# Edits to a minibinder against a Saccharospirillum phosphatase

The target was a phosphatase from Saccharospirillum, or possibly one domain of it.

Target sequence: MDSIRNFVQVTPNIGSAGQPRAEQLYLIVDHGYRHVINLGLSNHRDAVADEDRQLSELGVNYFHIPVPFDNPGPDQLRHFCLLMDLLRDEKVFVHCIMNYRASAFLYQYLTKLAGYDETRARSPVLDSWVLPSAWQALMSWTCQDIGLE

Starting binder: MKKYFLMLQNLSEKQLEKYLKIYLDMFPEIVSKDSSAKEIYEKILAKLESQGMKFSKKEKKGVAKFVKREFGK

The predicted pose of the binder on its target:
């Protein structure tokens, strides 16, 4: 898993990363993950064109919630949080292109629905990132702001 | 080329129900004001299959049960 771009094991059941290369997808299944959530856009040059088909052939469920980096929305975060919650007892691999979006979305999930305090929920990726204003706003959204209440 | 099955594997009935609620929130156009439960069922299956999902017989029954409960008369 450490060879996947910017990989961080966030909890025992939650791995996070940037975009895996196509030849690295087998590592996801070999490490016991059965679900992948991709937050990246399909038109990025690093995106794997048929990631969904390749993961499905490996027996891995694929979910795509495309999040524009310049304009993350509360609906995308709500959908992500609810999807993570329904999978709470299973191994989930969450990725985007650089692990910035994944780390921010996981922070919100962990603090809002998984009972983590802010220190435990904060990936080291977020410490090395000077958050753009849209992401500073996202990190401060409440449950009411994203429609979890 | 060979047919490949893209599916939500190993979801329990309860997990599938929760996923379908999220999915309808993602794609609210599946449920129009005048849609029948049958129309909603067919749209859910068609859209997910167009995205590469392959439903087992059990999963199709689960979708039908969910749609009847949520949108039935």
């Amino acid at each position: 898993m450490d060879s996947i771009r910017n990989f961080v094991q966030v909890t025992p059941n939650i791995g996070s990363a940037g975009q895996p290369r196509a030849e690295q997808l087998y590592l996801i299944v070999d490490h016991g993950y059965r679900h992948v959530i991709n937050l990246g856009l399909s038109n990025h040059r690093d995106a794997v064109a048929d990631e969904d088909r390749q993961l499905s052939e490996l027996g891995v469920n694929y979910f795509h919630i495309p999040v524009p980096f310049d304009n993350p929305g509360p609906d995308q975060l709500r959908h992500f949080c609810l999807l993570m919650d329904l999978l709470r007892d299973e191994k989930v691999f969450v990725h985007c292109i650089m692990n910035y979006r994944a780390s921010a979305f996981l922070y919100q999930y962990l603090t809002k629905l998984a009972g983590y305090d802010e220190t435990r929920a904060r990936s080291p990726v977020l410490d090395s990132w000077v958050l753009p204003s849209a992401w500073q706003a996202l990190m401060s959204w409440t449950c009411q702001d994203i429609g979890l209440e | 080329m060979k047919k490949y099955f893209l599916m939500l594997q190993n979801l329990s009935e309860k997990q599938l129900e929760k996923y379908l609620k999220i999915y309808l929130d993602m794609f609210p156009e599946i449920v129009s004001k005048d849609s029948s439960a049958k129309e909603i069922y067919e749209k859910i299956l068609a859209k997910l299959e167009s995205q590469g999902m392959k439903f087992s017989k059990k999963e199709k029954k689960g979708v039908a049960k969910f749609v009847k409960r949520e949108f039935g008369k």

All structures were computed, and every verdict on binding came from a prediction of the interface rather than a measurement.

## Tyr4→Trp/Gln9→Ile/Gln15→Arg

In the starting binder, loop residue Tyr4 lay against target Arg53 and Glu57. Binder Gln9 touched target Gly59 and made a backbone hydrogen bond to Asn61, while Gln15, in the first helix, met target Leu86 and hydrogen-bonded to Glu90. Next to the starting design, this candidate was predicted to bind far worse. It could not be placed reliably on the target, so no edit could be singled out, and it was discarded.

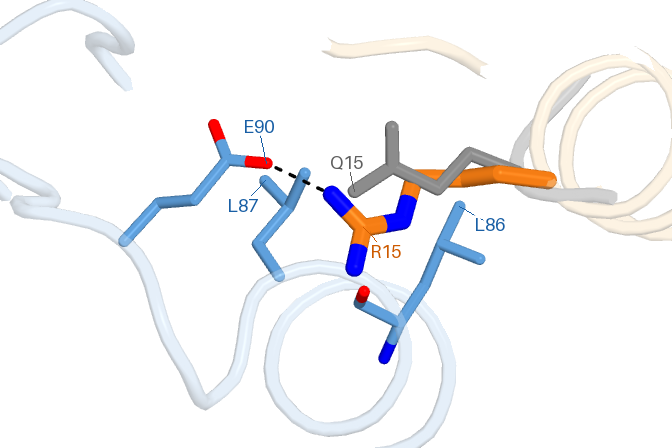
Gln15→Arg near target Leu86, Leu87 and Glu90, with the old side chain gray, the new one orange and target residues blue. In every panel, a dashed line is a polar contact in that particular model; only those that persist from model to model count as bonds in the text.

## Tyr4→Leu

Binder Tyr4, beside target Arg53 and Glu57, was next changed alone. The candidate emerged as probably a looser binder than the running best. Leu4 found no lasting contact, perhaps because its shorter, nonpolar side chain was a poor partner for those charged residues. Tyrosine stayed.

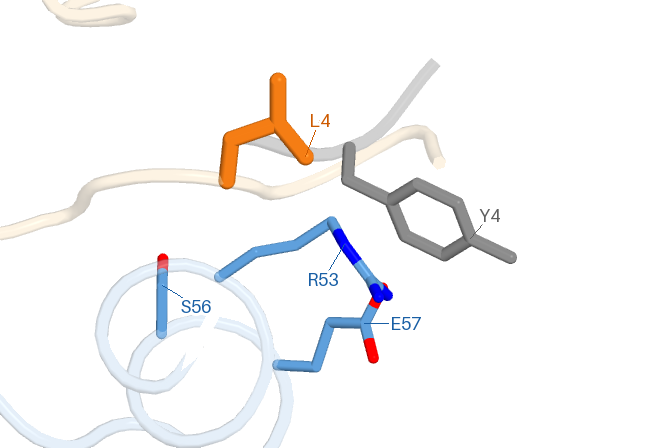
Tyr4→Leu with target Arg53, Ser56 and Glu57.

## Leu6→Trp/Ile22→Tyr

Leu6, in the binder's strand, only grazed target Asp52 and Ser56, whereas binder Ile22 rested on the target helix at His79, Leu82 and Leu83. The predicted result was a large loss in binding, and the edits were dropped. No dependable pose emerged. Either larger ring might have crowded the interface.

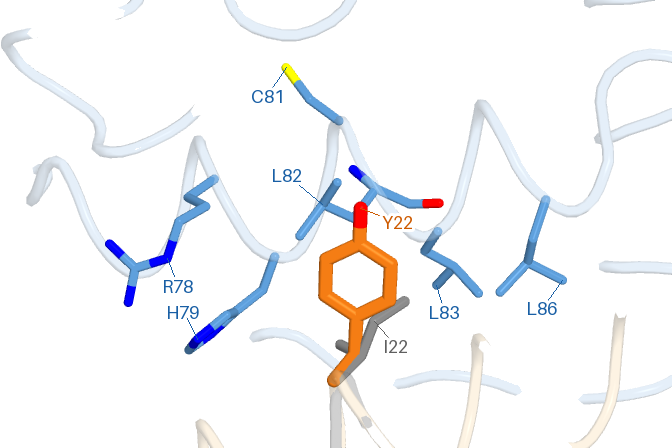
Ile22→Tyr, with the variant laid onto the earlier pose, near target His79, Leu82, Leu83 and Leu86.

## Tyr19→Phe

This edit removed the hydroxyl from Tyr19, a residue of the binder's first helix that touched target Phe63. The candidate was expected to bind better and became the running best. Phe19 lay against target Leu86, binder Ile22 also reached Leu86, and binder Tyr4 now met target Ile65. A wholly nonpolar ring plausibly suited this hydrophobic surface, where burying an unpaired hydroxyl would be costly.

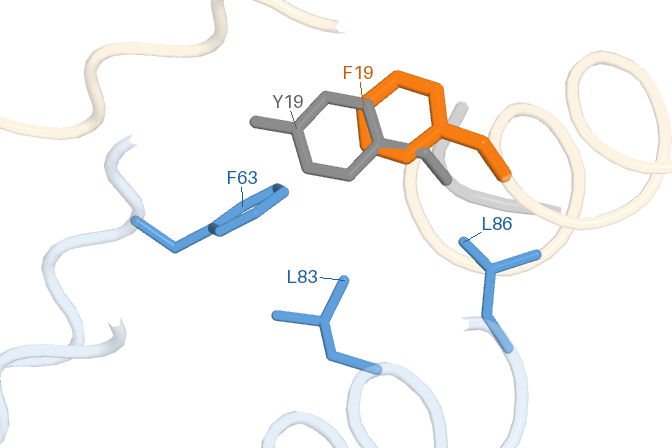
Tyr19→Phe with target Phe63, Leu83 and Leu86.

## Tyr4→Asn

Binder Tyr4, now on target Ile65, was exchanged for a small amide. Next to the running best, the candidate was predicted to bind about equally well. Asn4 merely brushed target His64 and Pro66, and binder Phe19 lost Leu86. These contacts did not explain why asparagine was tolerated when leucine had not been, and the edit was not kept.

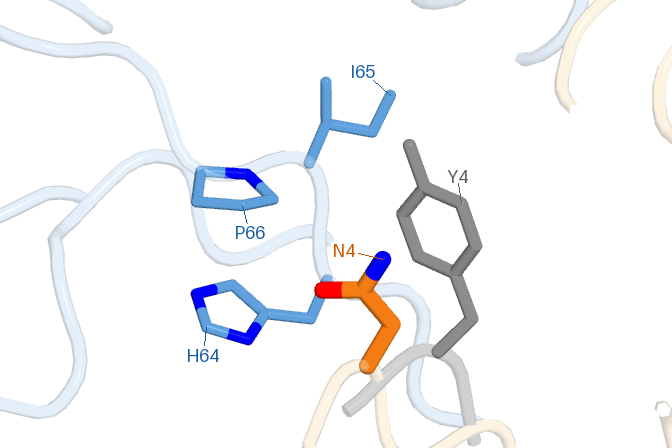
Tyr4→Asn with target His64, Ile65 and Pro66.

## Tyr4→Trp/Met7→Glu

Binder Tyr4 touched target Ile65, and Met7, in the binder's strand, touched target Ser56. This candidate was judged probably far looser than the running best and was set aside. Trp4 moved to target Phe63, while Glu7 hydrogen-bonded to target Ser56 and made a backbone hydrogen bond to Asn61. The bulkier ring or the cost of desolvating a carboxylate might have outweighed those bonds.

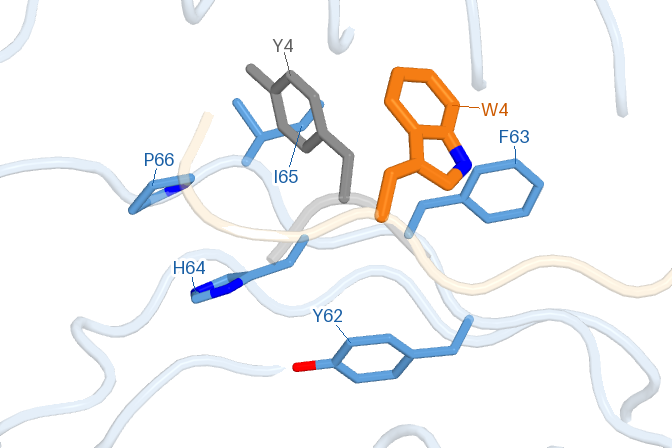
Tyr4→Trp with the target stretch from Tyr62 to Pro66.

## Phe19→Asp/Ile22→Val

Both binder residues sat on the target's leucine patch, Phe19 against Leu86 and Ile22 against Leu82, Leu83 and Leu86. The computed result was a large loss relative to the running best, and neither edit was retained. The binder had no reliable placement. A charge facing leucines and a shortened neighbor probably undermined the hydrophobic contact, though their effects could not be separated.

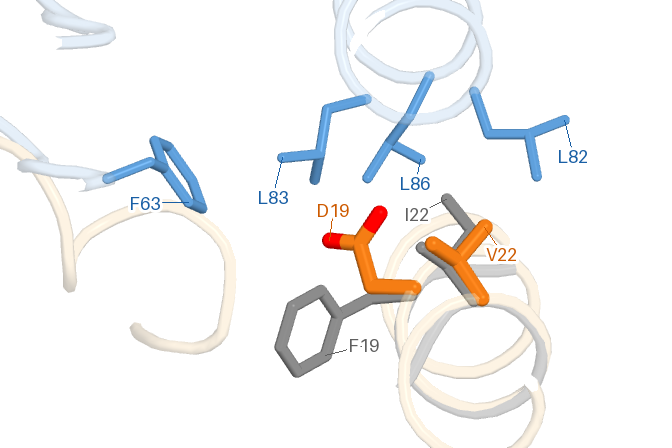
Phe19→Asp/Ile22→Val, with the variant laid onto the earlier pose, near target Phe63, Leu82, Leu83 and Leu86.

## Met26→Tyr

Met26, further along the same binder helix, lay against target His79 and Leu83. With tyrosine there, the binder was expected to bind worse, so methionine stayed. Tyr26 retained His79 but not Leu83, and binder Asp25 lost its hydrogen bond to His79. The flexible methionine presumably fitted this space better than a rigid ring.

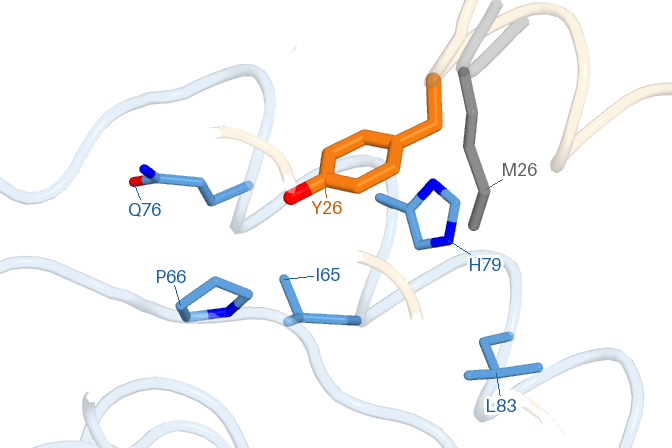
Met26→Tyr with target Ile65, Pro66, Gln76, His79 and Leu83.

## Phe19→Leu

Binder Phe19, against target Leu86, was replaced by an aliphatic residue. Next to the running best, the candidate was predicted to bind far worse and was rejected. Leu19 still reached Leu86, but binder Gln9 lost its backbone hydrogen bond to target Asn61. Hydrophobicity alone seemed insufficient, and the ring's size and flatness may have helped to seat the binder.

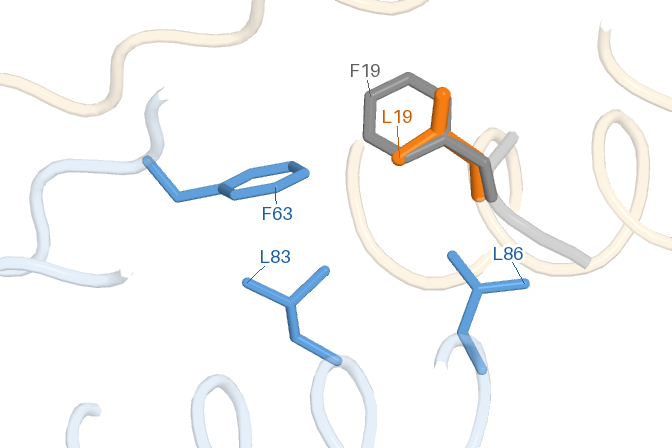
Phe19→Leu with target Phe63, Leu83 and Leu86.

## Met7→Leu/Leu11→Pro

Binder Met7 touched target Ser56, while loop residue Leu11 had no consistent target contact. This candidate stood out as probably far tighter, and both edits entered the running best. The backbone of Leu7 hydrogen-bonded to that of target Tyr62, and binder Tyr4 gained target Pro66, although binder Asp25 lost its hydrogen bond to His79. Pro11 remained clear of the target. Leucine may have favored strand pairing, or proline may have stiffened the adjoining loop, but neither was tested alone.

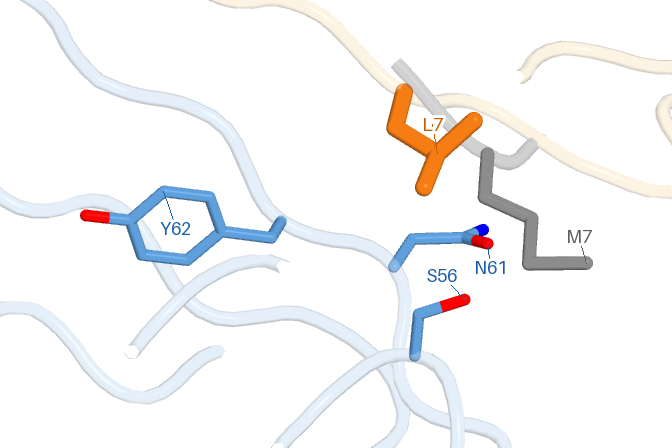
Met7→Leu with target Ser56, Asn61 and Tyr62.

## Tyr4→Thr

By this stage binder Tyr4 lay against target Ile65, Pro66 and His79 and hydrogen-bonded to His79. With threonine, the predicted result was a large loss in binding, and tyrosine was retained. Thr4 touched target Asp52 and Tyr62 and took over the backbone pairing with His64 from binder Phe5. Binder Leu7 lost its pairing with Tyr62, though Asp25 regained its bond to His79. The strand appeared to have slipped in register, suggesting that tyrosine had helped to anchor this arrangement.

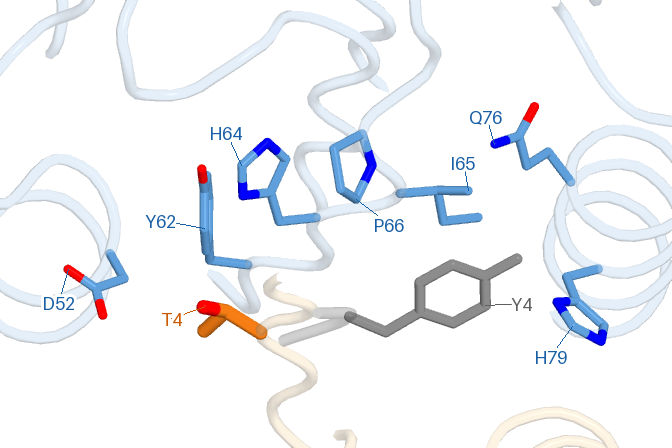
Tyr4→Thr with target Asp52, Tyr62, His64, Ile65, Pro66 and His79.

## Tyr4→Phe/Leu8→Ala/Asp25→His

Binder Tyr4 bridged target Ile65, Pro66 and His79, binder Leu8 touched target Phe63, and binder Asp25 formed a salt bridge with target Arg78. The candidate was expected to bind about as well as the running best and was not adopted.

The pose shifted. Phe4 met target Asp52 and paired with the His64 backbone, contacts that binder Phe5 lost along with Tyr62. Ala8 lay along target Gly59 to Asn61, with a backbone hydrogen bond to the latter, and His25 moved to Leu86. Binder Met1 reached target Pro66 and Pro68, and binder Lys3 reached His79. The new contacts apparently offset the old.

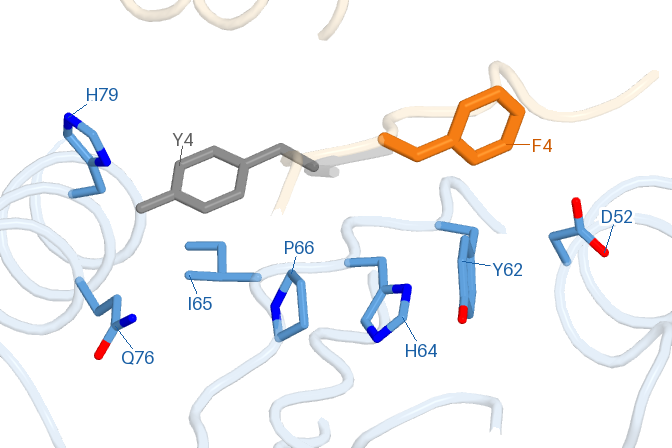
Tyr4→Phe with target Asp52, Tyr62, His64, Ile65, Pro66 and His79.

## Met53→Ser

Met53 lay in a binder loop and made no persistent contact with the target. Next to the running best, the serine candidate was predicted to bind worse and was dropped. Ser53 also stayed off the target, while binder Leu7 gained target Ser56 and binder Leu8 lost Phe63. The effect was presumably indirect, and the contacts did not reveal its origin.

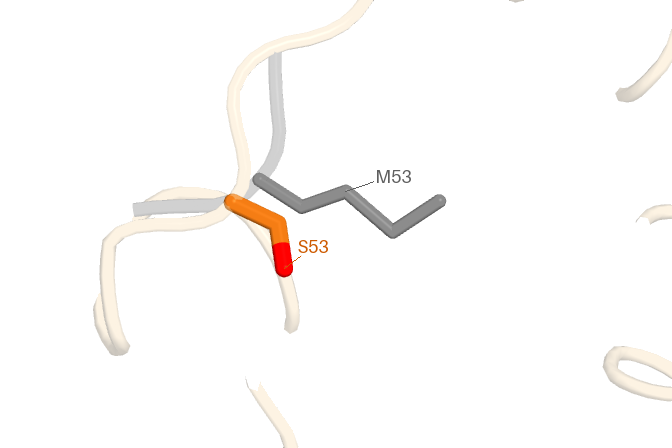
Met53→Ser, with no target residue close enough to be drawn.

## Lys2→His/Leu8→Ser/Phe19→Tyr

Binder Lys2 had no settled contact, Leu8 touched target Phe63, and Phe19 touched target Leu86. This candidate was assessed as probably far looser than the running best and was discarded.

In a shifted pose, His2 grazed target His64 and Pro66, Ser8 touched Ser56 and hydrogen-bonded to the backbone from Gly59 to Asn61, and Tyr19 met Phe63, Leu83 and Leu86. Binder Tyr4 left Ile65 and His79 to pair with the His64 backbone, binder Leu6 paired with Tyr62, and binder Phe5 reached Phe63. The altered register and added polarity may have cost more than the new bonds supplied.

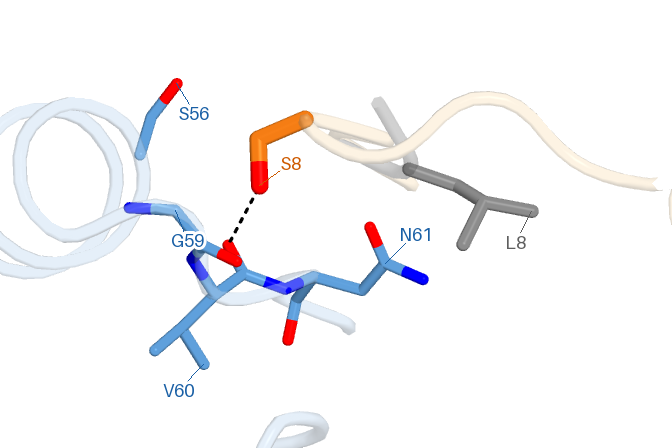
Leu8→Ser, with the old binder laid onto the new pose, near target Ser56, Gly59, Val60 and Asn61.

## Tyr4→Phe/Phe19→Tyr

These edits removed the hydroxyl from binder Tyr4, which hydrogen-bonded to target His79 beside Ile65 and Pro66, and added one to binder Phe19, against target Leu86. The computed result was a large loss in binding, and the running best stood. Phe4 held no stable contact, and Tyr19 only skimmed target Phe63 and Leu86. Binder Leu8 lost Phe63, while Asp25 recovered its bond to His79. A hydroxyl seemed more useful beside the histidine than among the leucines, although either edit could have dominated.

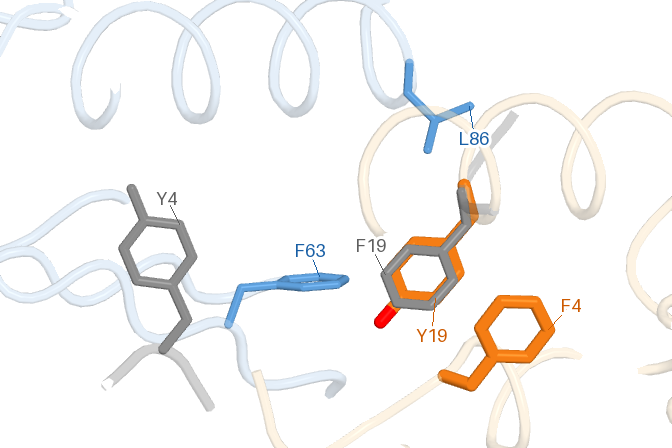
Tyr4→Phe/Phe19→Tyr, with the old binder laid onto the new pose, near target Phe63 and Leu86.

## Leu8→Phe/Glu39→Ser/Met53→Ser

Binder Leu8 touched target Phe63, whereas Glu39, in the binder's second helix, and loop residue Met53 had no regular target contacts. This candidate was expected to bind better and became the running best. Phe8 covered both target Asn61 and Phe63, binder Asp25 settled against target His79, and both serines stayed off the target. The broader ring was a plausible contributor, especially as Met53→Ser alone had been unfavorable, but its effect was not isolated.

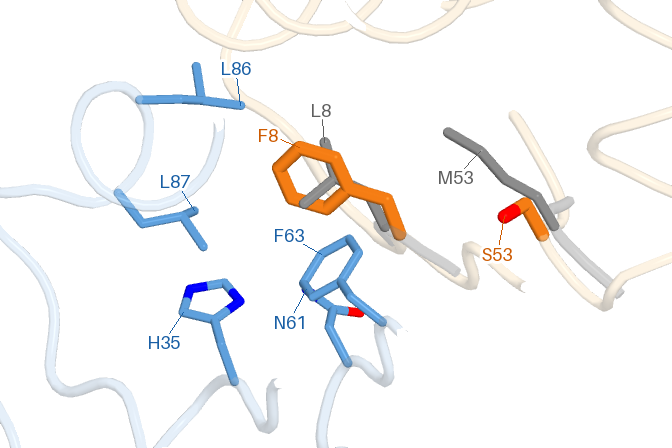
Leu8→Phe/Met53→Ser with target His35, Asn61, Phe63, Leu86 and Leu87.

## The final design

The best design overall carried Met7→Leu/Leu8→Phe/Leu11→Pro/Tyr19→Phe/Glu39→Ser/Met53→Ser. It was predicted to bind far better than the starting binder, through a confidently modelled interface.

Final sequence: MKKYFLLFQNPSEKQLEKFLKIYLDMFPEIVSKDSSAKSIYEKILAKLESQGSKFSKKEKKGVAKFVKREFGK

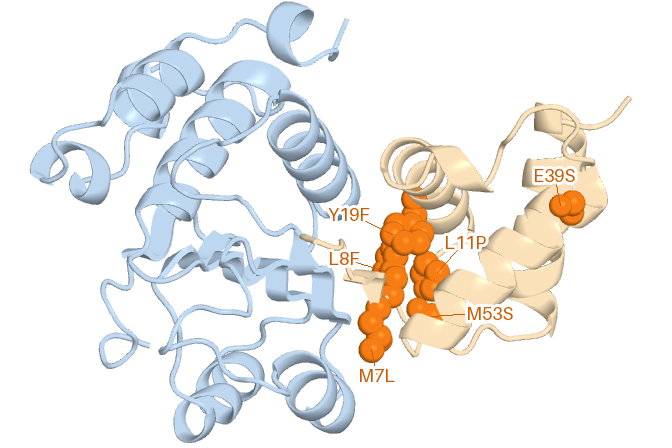
The final complex, with the target pale blue, the binder pale orange and the side chains that differ from the start shown as orange spheres.

## What the predictions favored at this target

The predictions favored a binder that paired with the target's strand while covering the neighboring helix. The backbones of binder Phe5 and Leu7 bonded to target His64 and Tyr62 respectively, and Gln9 made a backbone bond to Asn61. Hydrophobic side chains at binder positions 6 and 8 covered target Phe63, with phenylalanine at 8 in the best design. Once this pairing was established, Tyr4 suited the site formed by target Ile65, Pro66 and His79, offering both a ring and a hydrogen bond.

On the target helix, the predictions favored Phe19 against Leu86, Ile22 against Leu82 and Leu86, and a flexible Met26 by His79. Polar binder residues bordered this patch, with Asp25 engaging target Arg78 and His79, and Gln15 bonding to target Glu90.

The single edits to avoid were leucine or threonine at binder position 4, leucine at 19 and tyrosine at 26, and Met53→Ser was unfavorable on its own. Tryptophan at 4 or 6, charge at 7 or 19, and resizing Ile22 fared badly, though only in combinations. Extra hydrogen bonds were no guarantee of better predicted binding, particularly when the strand slipped out of register.